Biochemist: The target is a bacterial MarR family transcriptional regulator.

Its sequence is: MSTRFTQRGTPLVESQSLQLIQSTSQVNNIITKYISKRLVEKGYTSLTPSLLSFLSILECGVNYGAEIARNLGVTRQMVAKTVKELCKLQYLEQRDGIGKQKEIVFTETGEYLMADARLLLSDIDEVLNQHLGDEGAEKMIAKITAISDTIDDRLNAK

The starting minibinder is: SDRESHRLIDELMALVFENQQNAGFYAFYRAQGDRERARRTYERMQENERELERILRELNAED

Predicted starting complex, target first:
């Protein structure tokens, strides 16, 4: 409803792309908040939705601050501060690697955190299956994935 | 303090993710010709960038 009119009350033509952006953002926010809340209840202290989102972009193995910064579009300094905080919380650790950059990996506790987060996703999967049916959810996800690939190929390769 | 550093880091990352969403809204409002919403979104992104810089300075002062 809020996207149907301009501030002056003239009708705005709704775009499917705006609806897609708003809907996917809303789904992501709702899921992240749910998982964060449940993880905190399970004893993963100080785990906010934003810190869970940061952890969710990391690879299971070795991560490097420069790659994280590039993926997020932020400075290496911002990543370093966030990693330092997550190390204080004992979800991440840094160790010396062969090169100049320190290796960033999950601690054992951080691995349990991410495993528990994946189990909590099964609660979301159940809701999706109850609403859409198992084939319905799978088909929806496949279409979203295909659209994402198509947009990237057709608009950003040029 | 550890509590203040945690709060600052949480706020920092929340603003980063908010601006990723704002970039999408900005692009959309520009494409629709909704100059007023595009302008407001851009101004919010700039305000968030200034706040990110302020937070980073506070974190550096605590190191």
């Amino acid at each position: 409803m809020s996207t149907r009119f301009t501030q002056r009350g003239t009708p705005l033509v709704e775009s499917q792309s705006l609806q897609l952006i708003q809907s996917t953002s809303q789904v992501n926010n709702i899921i992240t908040k749910y998982i964060s809340k449940r993880l905190v209840e399970k004893g993963y202290t100080s785990l906010t939705p934003s810190l869970l989102s940061f952890l969710s972009i990391l690879e299971c193995g070795v991560n490097y601050g420069a790659e994280i910064a590039r993926n997020l579009g932020v400075t290496r300094q911002m990543v370093a501060k966030t990693v330092k905080e997550l190390c204080k919380l004992q979800y991440l650790e840094q160790r010396d690697g062969i090169g100049k950059q320190k290796e960033i990996v999950f601690t054992e506790t951080g691995e349990y955190l991410m495993a528990d987060a994946r189990l909590l996703l099964s609660d979301i999967d159940e809701v999706l299956n109850q609403h859409l049916g198992d084939e319905g959810a799978e088909k929806m996800i496949a279409k979203i994935t295909a659209i994402s690939d198509t947009i990237d190929d057709r608009l950003n390769a040029k | 303090s550890d509590r203040e550093s945690h709060r600052l880091i949480d706020e920092l990352m929340a603003l980063v993710f908010e601006n990723q969403q704002n970039a999408g809204f900005y692009a959309f409002y520009r494409a629709q010709g909704d100059r007023e919403r595009a302008r407001r979104t851009y101004e919010r992104m700039q305000e968030n960038e200034r706040e990110l810089e302020r937070i980073l300075r506070e974190l550096n002062a605590e190191d």

Structural biologist: None of these binders has been made or tested, so all structures and outcomes are computed predictions.

Biochemist: Does the binder's p.Ala14Leu/p.Gly24Leu variant bind the target more tightly than the starting design?

Structural biologist: No, predicted binding is weaker, so the start remains the current lead. Binder Ala14 only grazes target Ser50, and binder Gly24 has no stable contact. The variant cannot be placed reliably on the target, so contacts cannot tell us which leucine is responsible.

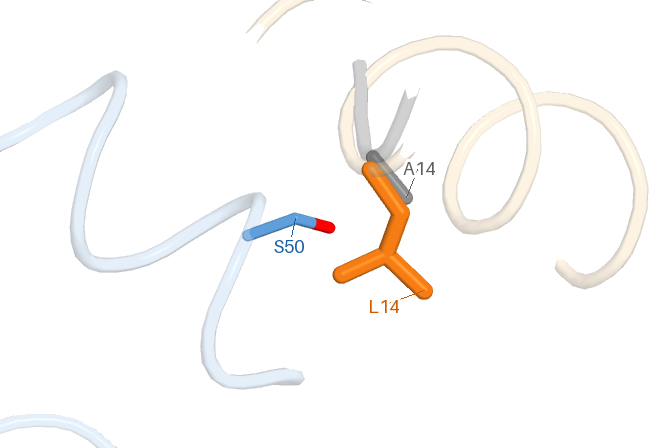
The p.Ala14Leu mutation beside target Ser50, with the old side chain gray, the new one orange and the target blue. Only one of the repeated predictions is pictured each time, with dashes for its possible hydrogen bonds; some don't hold up in repeat predictions, and the text doesn't count them.

Biochemist: Does p.Gln21Asp/p.Asn60Asp bring about stronger binding?

Structural biologist: No, modelled binding about matches the current lead, which stays. Binder Asp21 hydrogen-bonds to target Ser25, which glutamine only brushes. Binder Asp60 keeps the hydrogen bond to target Gln77 and turns the one to Lys81 into a salt bridge. The cost of stripping water from the new charges may offset these gains.

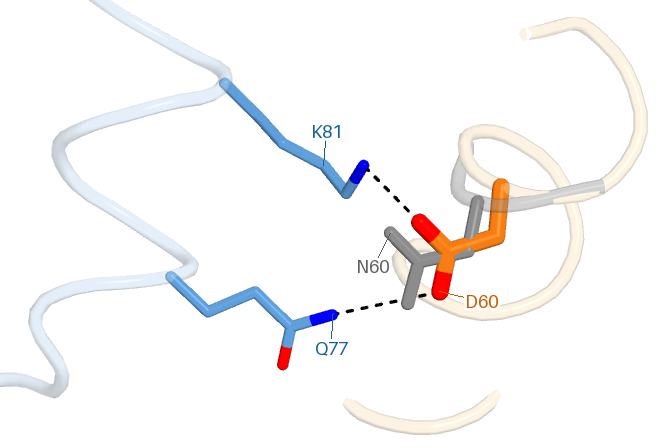
The p.Asn60Asp mutation with target Gln77 and Lys81.

Biochemist: Would p.Phe28Gly/p.Leu52Met strengthen the binder's grip?

Structural biologist: Yes, it greatly strengthens predicted binding, and this becomes the current lead. Binder Phe28, in the first helix, rests against target Leu18 and Ile21, whereas glycine hardly reaches Leu18. Binder residue 52, in the second helix, skims target Met78 either way. Elsewhere, binder Gln32 now meets target Ser15. Removing the ring might let the helix settle better, but the contacts don't explain so large a gain, and neither mutation can be credited alone.

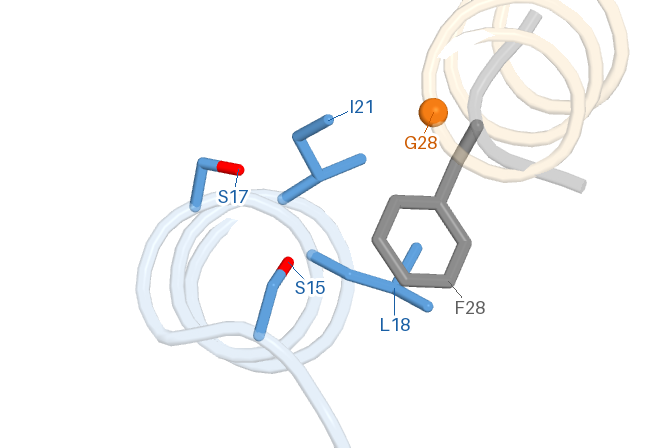
The p.Phe28Gly mutation with target Ser15, Leu18 and Ile21.

Biochemist: Is p.Gln21Met expected to enhance or reduce affinity?

Structural biologist: It is expected to do neither, and is not kept. In the current lead, binder Gln21 hydrogen-bonds to target Asn29. Methionine loses that bond and just brushes target Ser25, suggesting that the bond adds little.

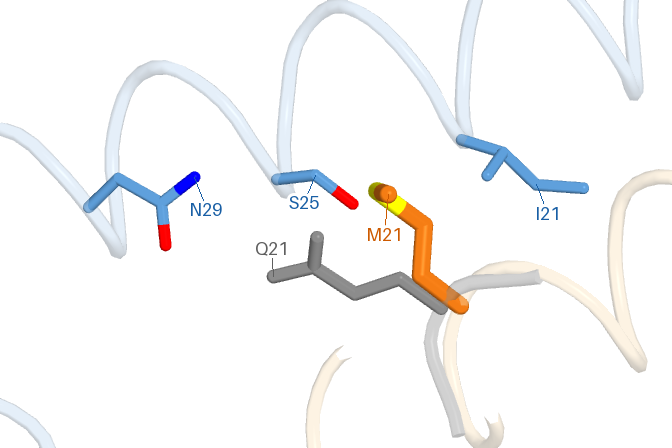
The p.Gln21Met mutation with target Ile21, Ser25 and Asn29.

Biochemist: Does the p.Phe17Val variant bind more tightly than the current lead?

Structural biologist: No, predicted binding is far weaker. Binder Phe17, midway along the first helix, lies against target Ser50, Ser53, Phe54 and Leu72. With valine, no dependable binding arrangement emerges. Although hydrophobic, it is probably too short to fill that patch.

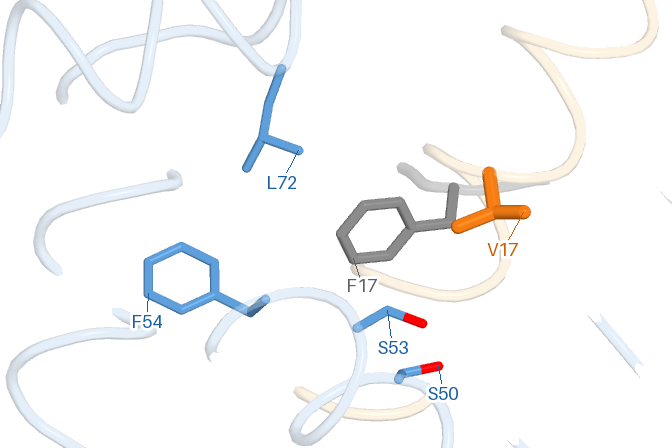
The p.Phe17Val mutation with target Ser50, Ser53, Phe54 and Leu72.

Biochemist: Does stronger binding result from p.Val16Tyr/p.Phe17Gln?

Structural biologist: No, computed binding weakens sharply. In the current lead, binder Val16 sits against target Val74, beside the patch covered by binder Phe17. The variant's position on the target is uncertain. Tyrosine may crowd its site and glutamine may replace the ring poorly, but this step cannot separate them.

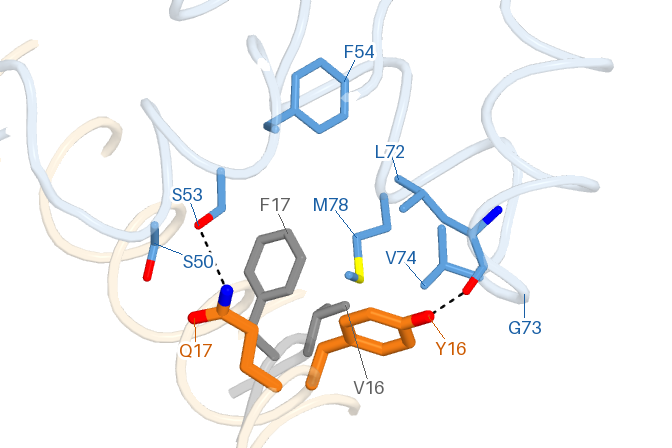
The p.Val16Tyr/p.Phe17Gln mutations with target Phe54, Leu72 and Val74.

Biochemist: Would p.Ser5Arg/p.His6Arg tighten the hold on the target?

Structural biologist: No, predicted binding stays roughly where it is, and neither is kept. Binder Ser5 scarcely touches target Glu85; arginine forms a salt bridge there, but also lies against the like-charged target Lys88. Binder Arg6 gives up histidine's hydrogen bond to the target Ser46 backbone, pairing with Glu85 and touching Leu89. Gains and costs plausibly cancel.

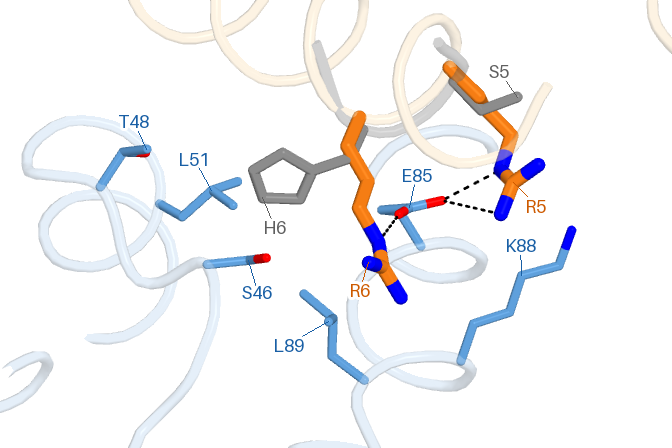
The p.Ser5Arg/p.His6Arg mutations with target Ser46, Glu85, Lys88 and Leu89.

Biochemist: Should we expect p.Phe17Gln alone to raise or lower affinity?

Structural biologist: It is expected to lower it greatly. The ring's fit against target Phe54 and Leu72 gives way to an unreliable placement. This mutation is thus damaging even with binder Val16 intact, probably because a polar amide suits those nonpolar side chains badly.

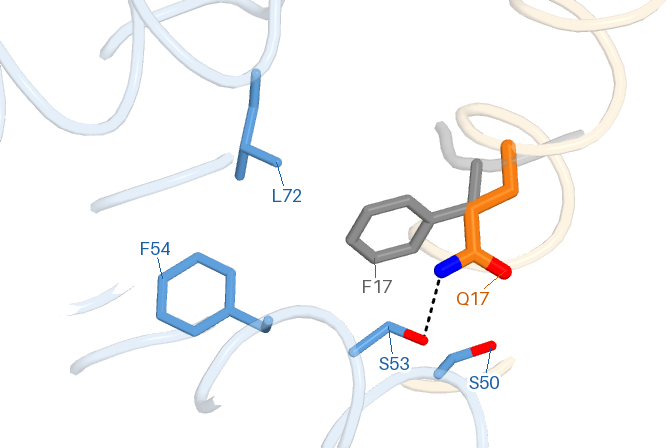
The p.Phe17Gln mutation with target Ser50, Ser53, Phe54 and Leu72.

Biochemist: Is the p.Gln21Glu/p.Glu62Met variant a tighter binder than the current lead?

Structural biologist: Yes, it is predicted to bind more tightly, and both mutations carry forward. Binder Glu21 keeps the hydrogen bond to target Asn29 and adds packing against Ser25. Binder residue 62, near the end of the second helix, has no lasting target contact in either form. Binder Ser5 and the His6 backbone also gain hydrogen bonds to target Glu85. Glutamate's closer fit is a plausible cause, but the mutations come together, so either could contribute.

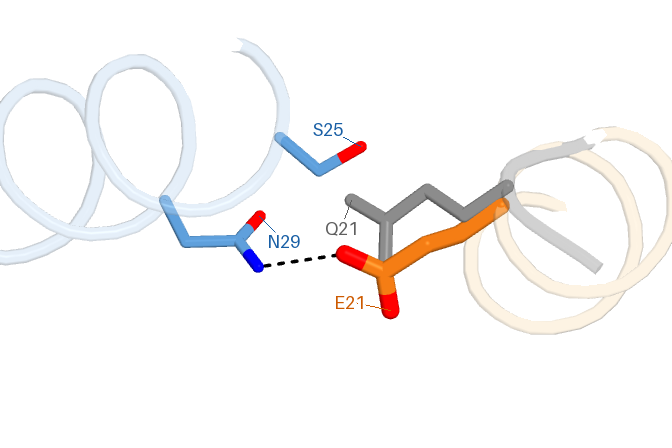
The p.Gln21Glu mutation with target Ser25 and Asn29.

Biochemist: Does p.Phe17Met/p.Leu56Ser produce stronger binding?

Structural biologist: No, modelled binding weakens. Of the ring's target partners, binder Met17 retains only Ser53. Binder Leu56 nestles against target Gln77, Met78 and Lys81, while serine merely grazes Met78 and Lys81. New hydrogen bonds from binder His6 and Glu21 to target Glu85 and Ser25, respectively, apparently cannot repay the lost packing.

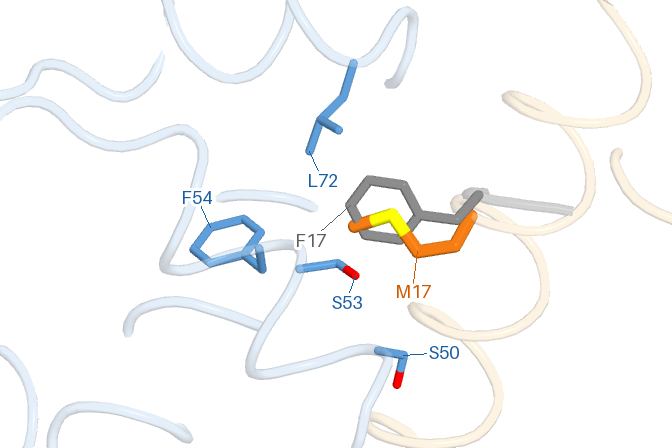
The p.Phe17Met mutation with target Ser50, Ser53, Phe54 and Leu72.

Biochemist: Would p.His6Arg by itself strengthen the grip?

Structural biologist: No, the predicted grip is about the same, so histidine stays. Arginine loses the hydrogen bonds to target Ser46 and Glu85 and the contact with Leu51, and lies along Glu85 and Leu89. That alternative packing seems to serve about as well.

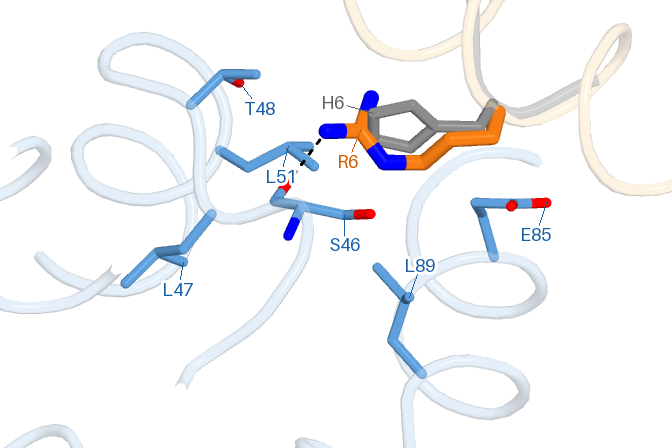
The p.His6Arg mutation with target Ser46, Leu51, Glu85 and Leu89.

Biochemist: Is p.Gln32Ala/p.Asn60Asp likely to be affinity-enhancing or affinity-reducing?

Structural biologist: It is predicted to be neither, and the current lead stands. Binder Gln32 leans on target Glu14, whereas Ala32 makes a backbone-to-backbone hydrogen bond with target Val13. Binder Glu21 gains a hydrogen bond to target Ser25. Binder Asp60 again trades a hydrogen bond to target Lys81 for a salt bridge, with no evident net benefit.

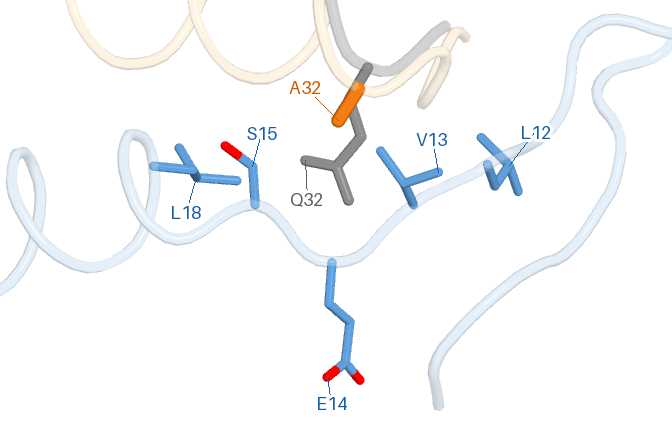
The p.Gln32Ala mutation with target Val13, Glu14 and Ser15.

Biochemist: Does the p.Tyr29Phe variant bind the target more tightly?

Structural biologist: No, computed binding is essentially unchanged, and tyrosine stays. Either ring rests on target Leu18, so the hydroxyl appears dispensable.

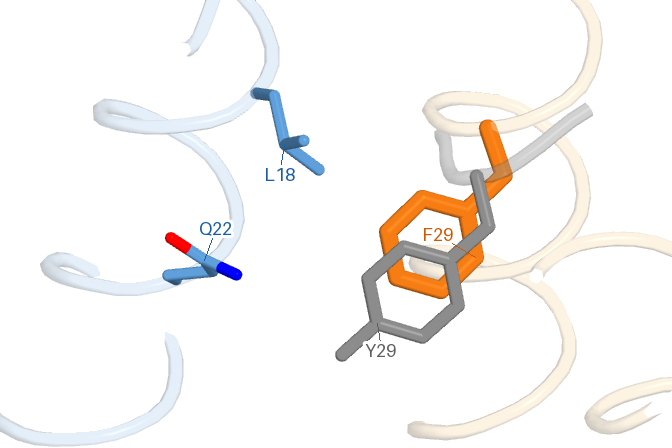
The p.Tyr29Phe mutation with target Leu18 and Gln22.

Biochemist: Does p.Asp2Val/p.Asp10Gly give stronger binding than the current lead?

Structural biologist: No, predicted binding becomes far weaker. Binder Asp2 forms a salt bridge with target Lys88, and binder Asp10 hydrogen-bonds to target Thr48 and Ser50. Without them, there is no trustworthy picture of the complex. Losing these polar anchors is a likely cause, and glycine may also loosen the helix, though each mutation's share is unknown.

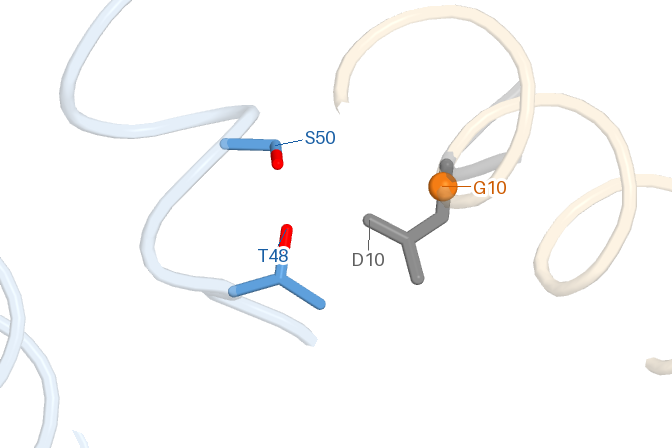
The p.Asp10Gly mutation with target Thr48 and Ser50.

Biochemist: Would p.Leu12Phe/p.Gln32Glu make the binder hold on more firmly?

Structural biologist: No, modelled binding hardly moves, and neither is adopted. Binder Phe12 covers target Met78 as leucine does, while binder residue 32 shifts from target Glu14 to a hydrogen bond with Ser15. Binder Ile9 and Leu59 pick up contact with target Met78 as binder Leu56 loses it, and the hydrogen bonds to target Glu85 rearrange. It looks like an even exchange.

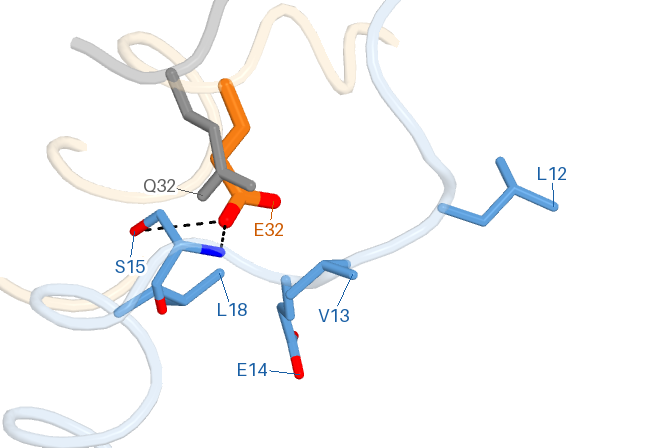
The p.Gln32Glu mutation with target Val13, Glu14 and Ser15.

Biochemist: Is p.Asp2Lys/p.Phe17Glu expected to increase or decrease affinity?

Structural biologist: A large decrease is expected. The variant has no convincing docked position, so any reason is inferred from the current lead. Binder Lys2 would face target Lys88 with a like charge in place of a salt bridge, and binder Glu17 would bring a charge to target Phe54 and Leu72, where the ring normally sits.

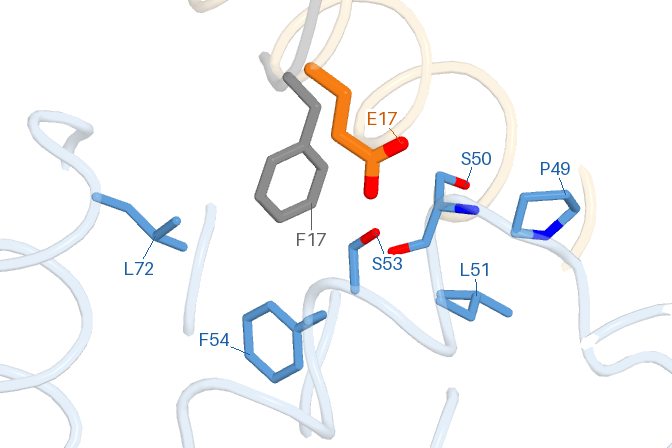
The p.Phe17Glu mutation, laid onto the earlier design's pose, with target Ser50, Ser53, Phe54 and Leu72.

Biochemist: Does the p.Ile9Val variant bind more tightly than the current lead?

Structural biologist: Yes, predicted binding is tighter, and it becomes the current lead. Binder Ile9, in the first helix, contacts target Lys81, Thr82 and Glu85; valine keeps Thr82 and Glu85. Farther away, binder Glu21 gains a hydrogen bond to target Ser25 and binder Arg37 meets target Arg4, while binder Asn60 loses its bond to target Gln77. The smaller side chain may let the whole binder seat a little differently.

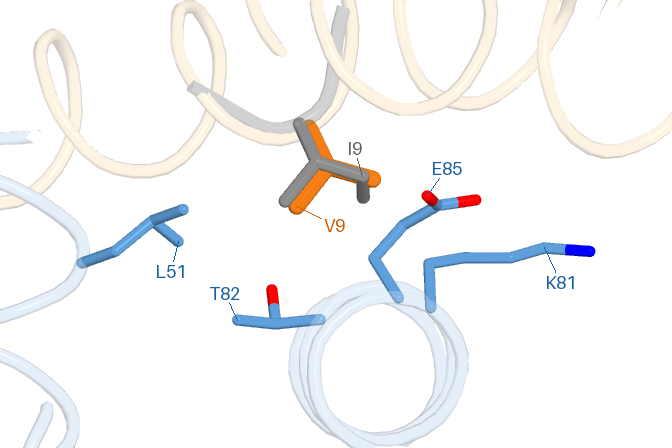
The p.Ile9Val mutation with target Lys81, Thr82 and Glu85.

Biochemist: Does p.Ser5Met/p.Leu12Phe bring about stronger binding?

Structural biologist: No, computed binding weakens. Binder Ser5 hydrogen-bonds to target Glu85, whereas methionine only skims Glu85 and Lys88. Binder Phe12 still contacts target Met78. Since phenylalanine is tolerated alongside p.Gln32Glu, suspicion falls on methionine, but the background differs and neither mutation appears alone.

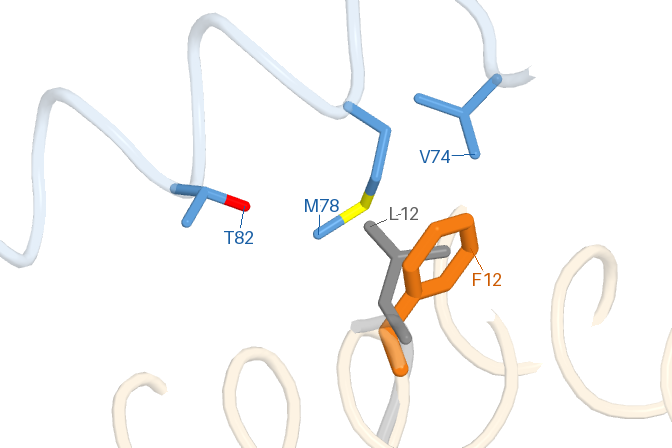
The p.Leu12Phe mutation with target Val74, Met78 and Thr82.

Biochemist: Would p.Arg37Ser strengthen the grip on the target?

Structural biologist: No, predicted binding stays about level, and arginine is retained. Binder Arg37, in the second helix, forms a salt bridge with target Glu14 but also presses against the positive target Arg4. Serine makes no persistent contact, so attraction and repulsion probably disappear together.

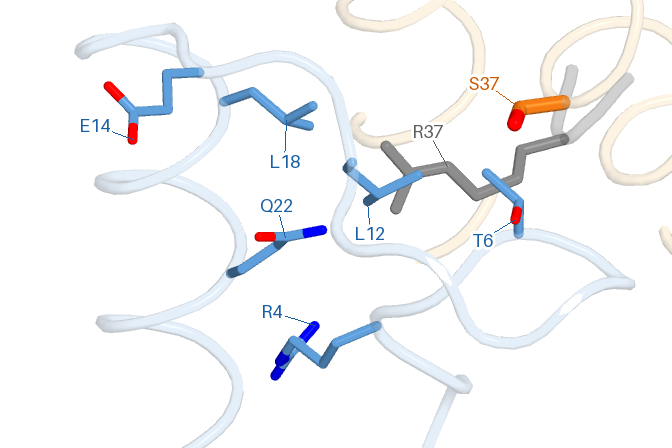
The p.Arg37Ser mutation with target Arg4 and Glu14.

Biochemist: Which design ranks best overall?

Structural biologist: The one carrying p.Ile9Val/p.Gln21Glu/p.Phe28Gly/p.Leu52Met/p.Glu62Met. It is predicted to bind far better than the start, with a confidently modelled interface.

Its sequence is: SDRESHRLVDELMALVFENQENAGFYAGYRAQGDRERARRTYERMQENEREMERILRELNAMD

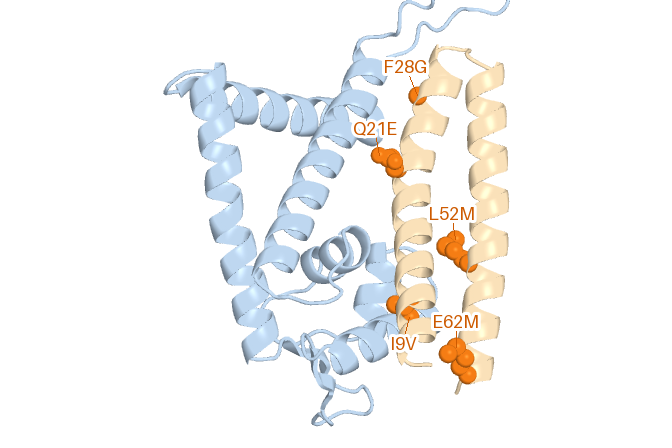
The whole final complex, with the target pale blue, the binder pale orange and side chains that differ from the start as orange spheres.

Biochemist: What does this target want from a binder?

Structural biologist: The predictions favor a nonpolar center with polar anchors around it. The clearest preference is for phenylalanine at binder position 17, against target Phe54 and Leu72: every variant replacing it fares worse. Binder Leu12, Met13, Val16 and Leu56 extend that packing over target Phe54, Val74, Met78 and Thr82, and valine is preferred to isoleucine at position 9.

Around the center, the favored designs keep binder Asp10 at target Thr48 and Ser50, binder Asp2 at target Lys88, and a polar residue 5 near target Glu85. They also carry binder Gly28 with Met52, and Glu21 with Met62, though these are supported only as pairs.

The predictions argue against a small, polar or charged residue at binder position 17, removing Asp2 and Asp10 together, or placing leucines at both 14 and 24. Binder positions 6, 29, 32, 37 and 60 tolerate the substitutions tried, and variants adding peripheral salt bridges show no clear gain in predicted affinity.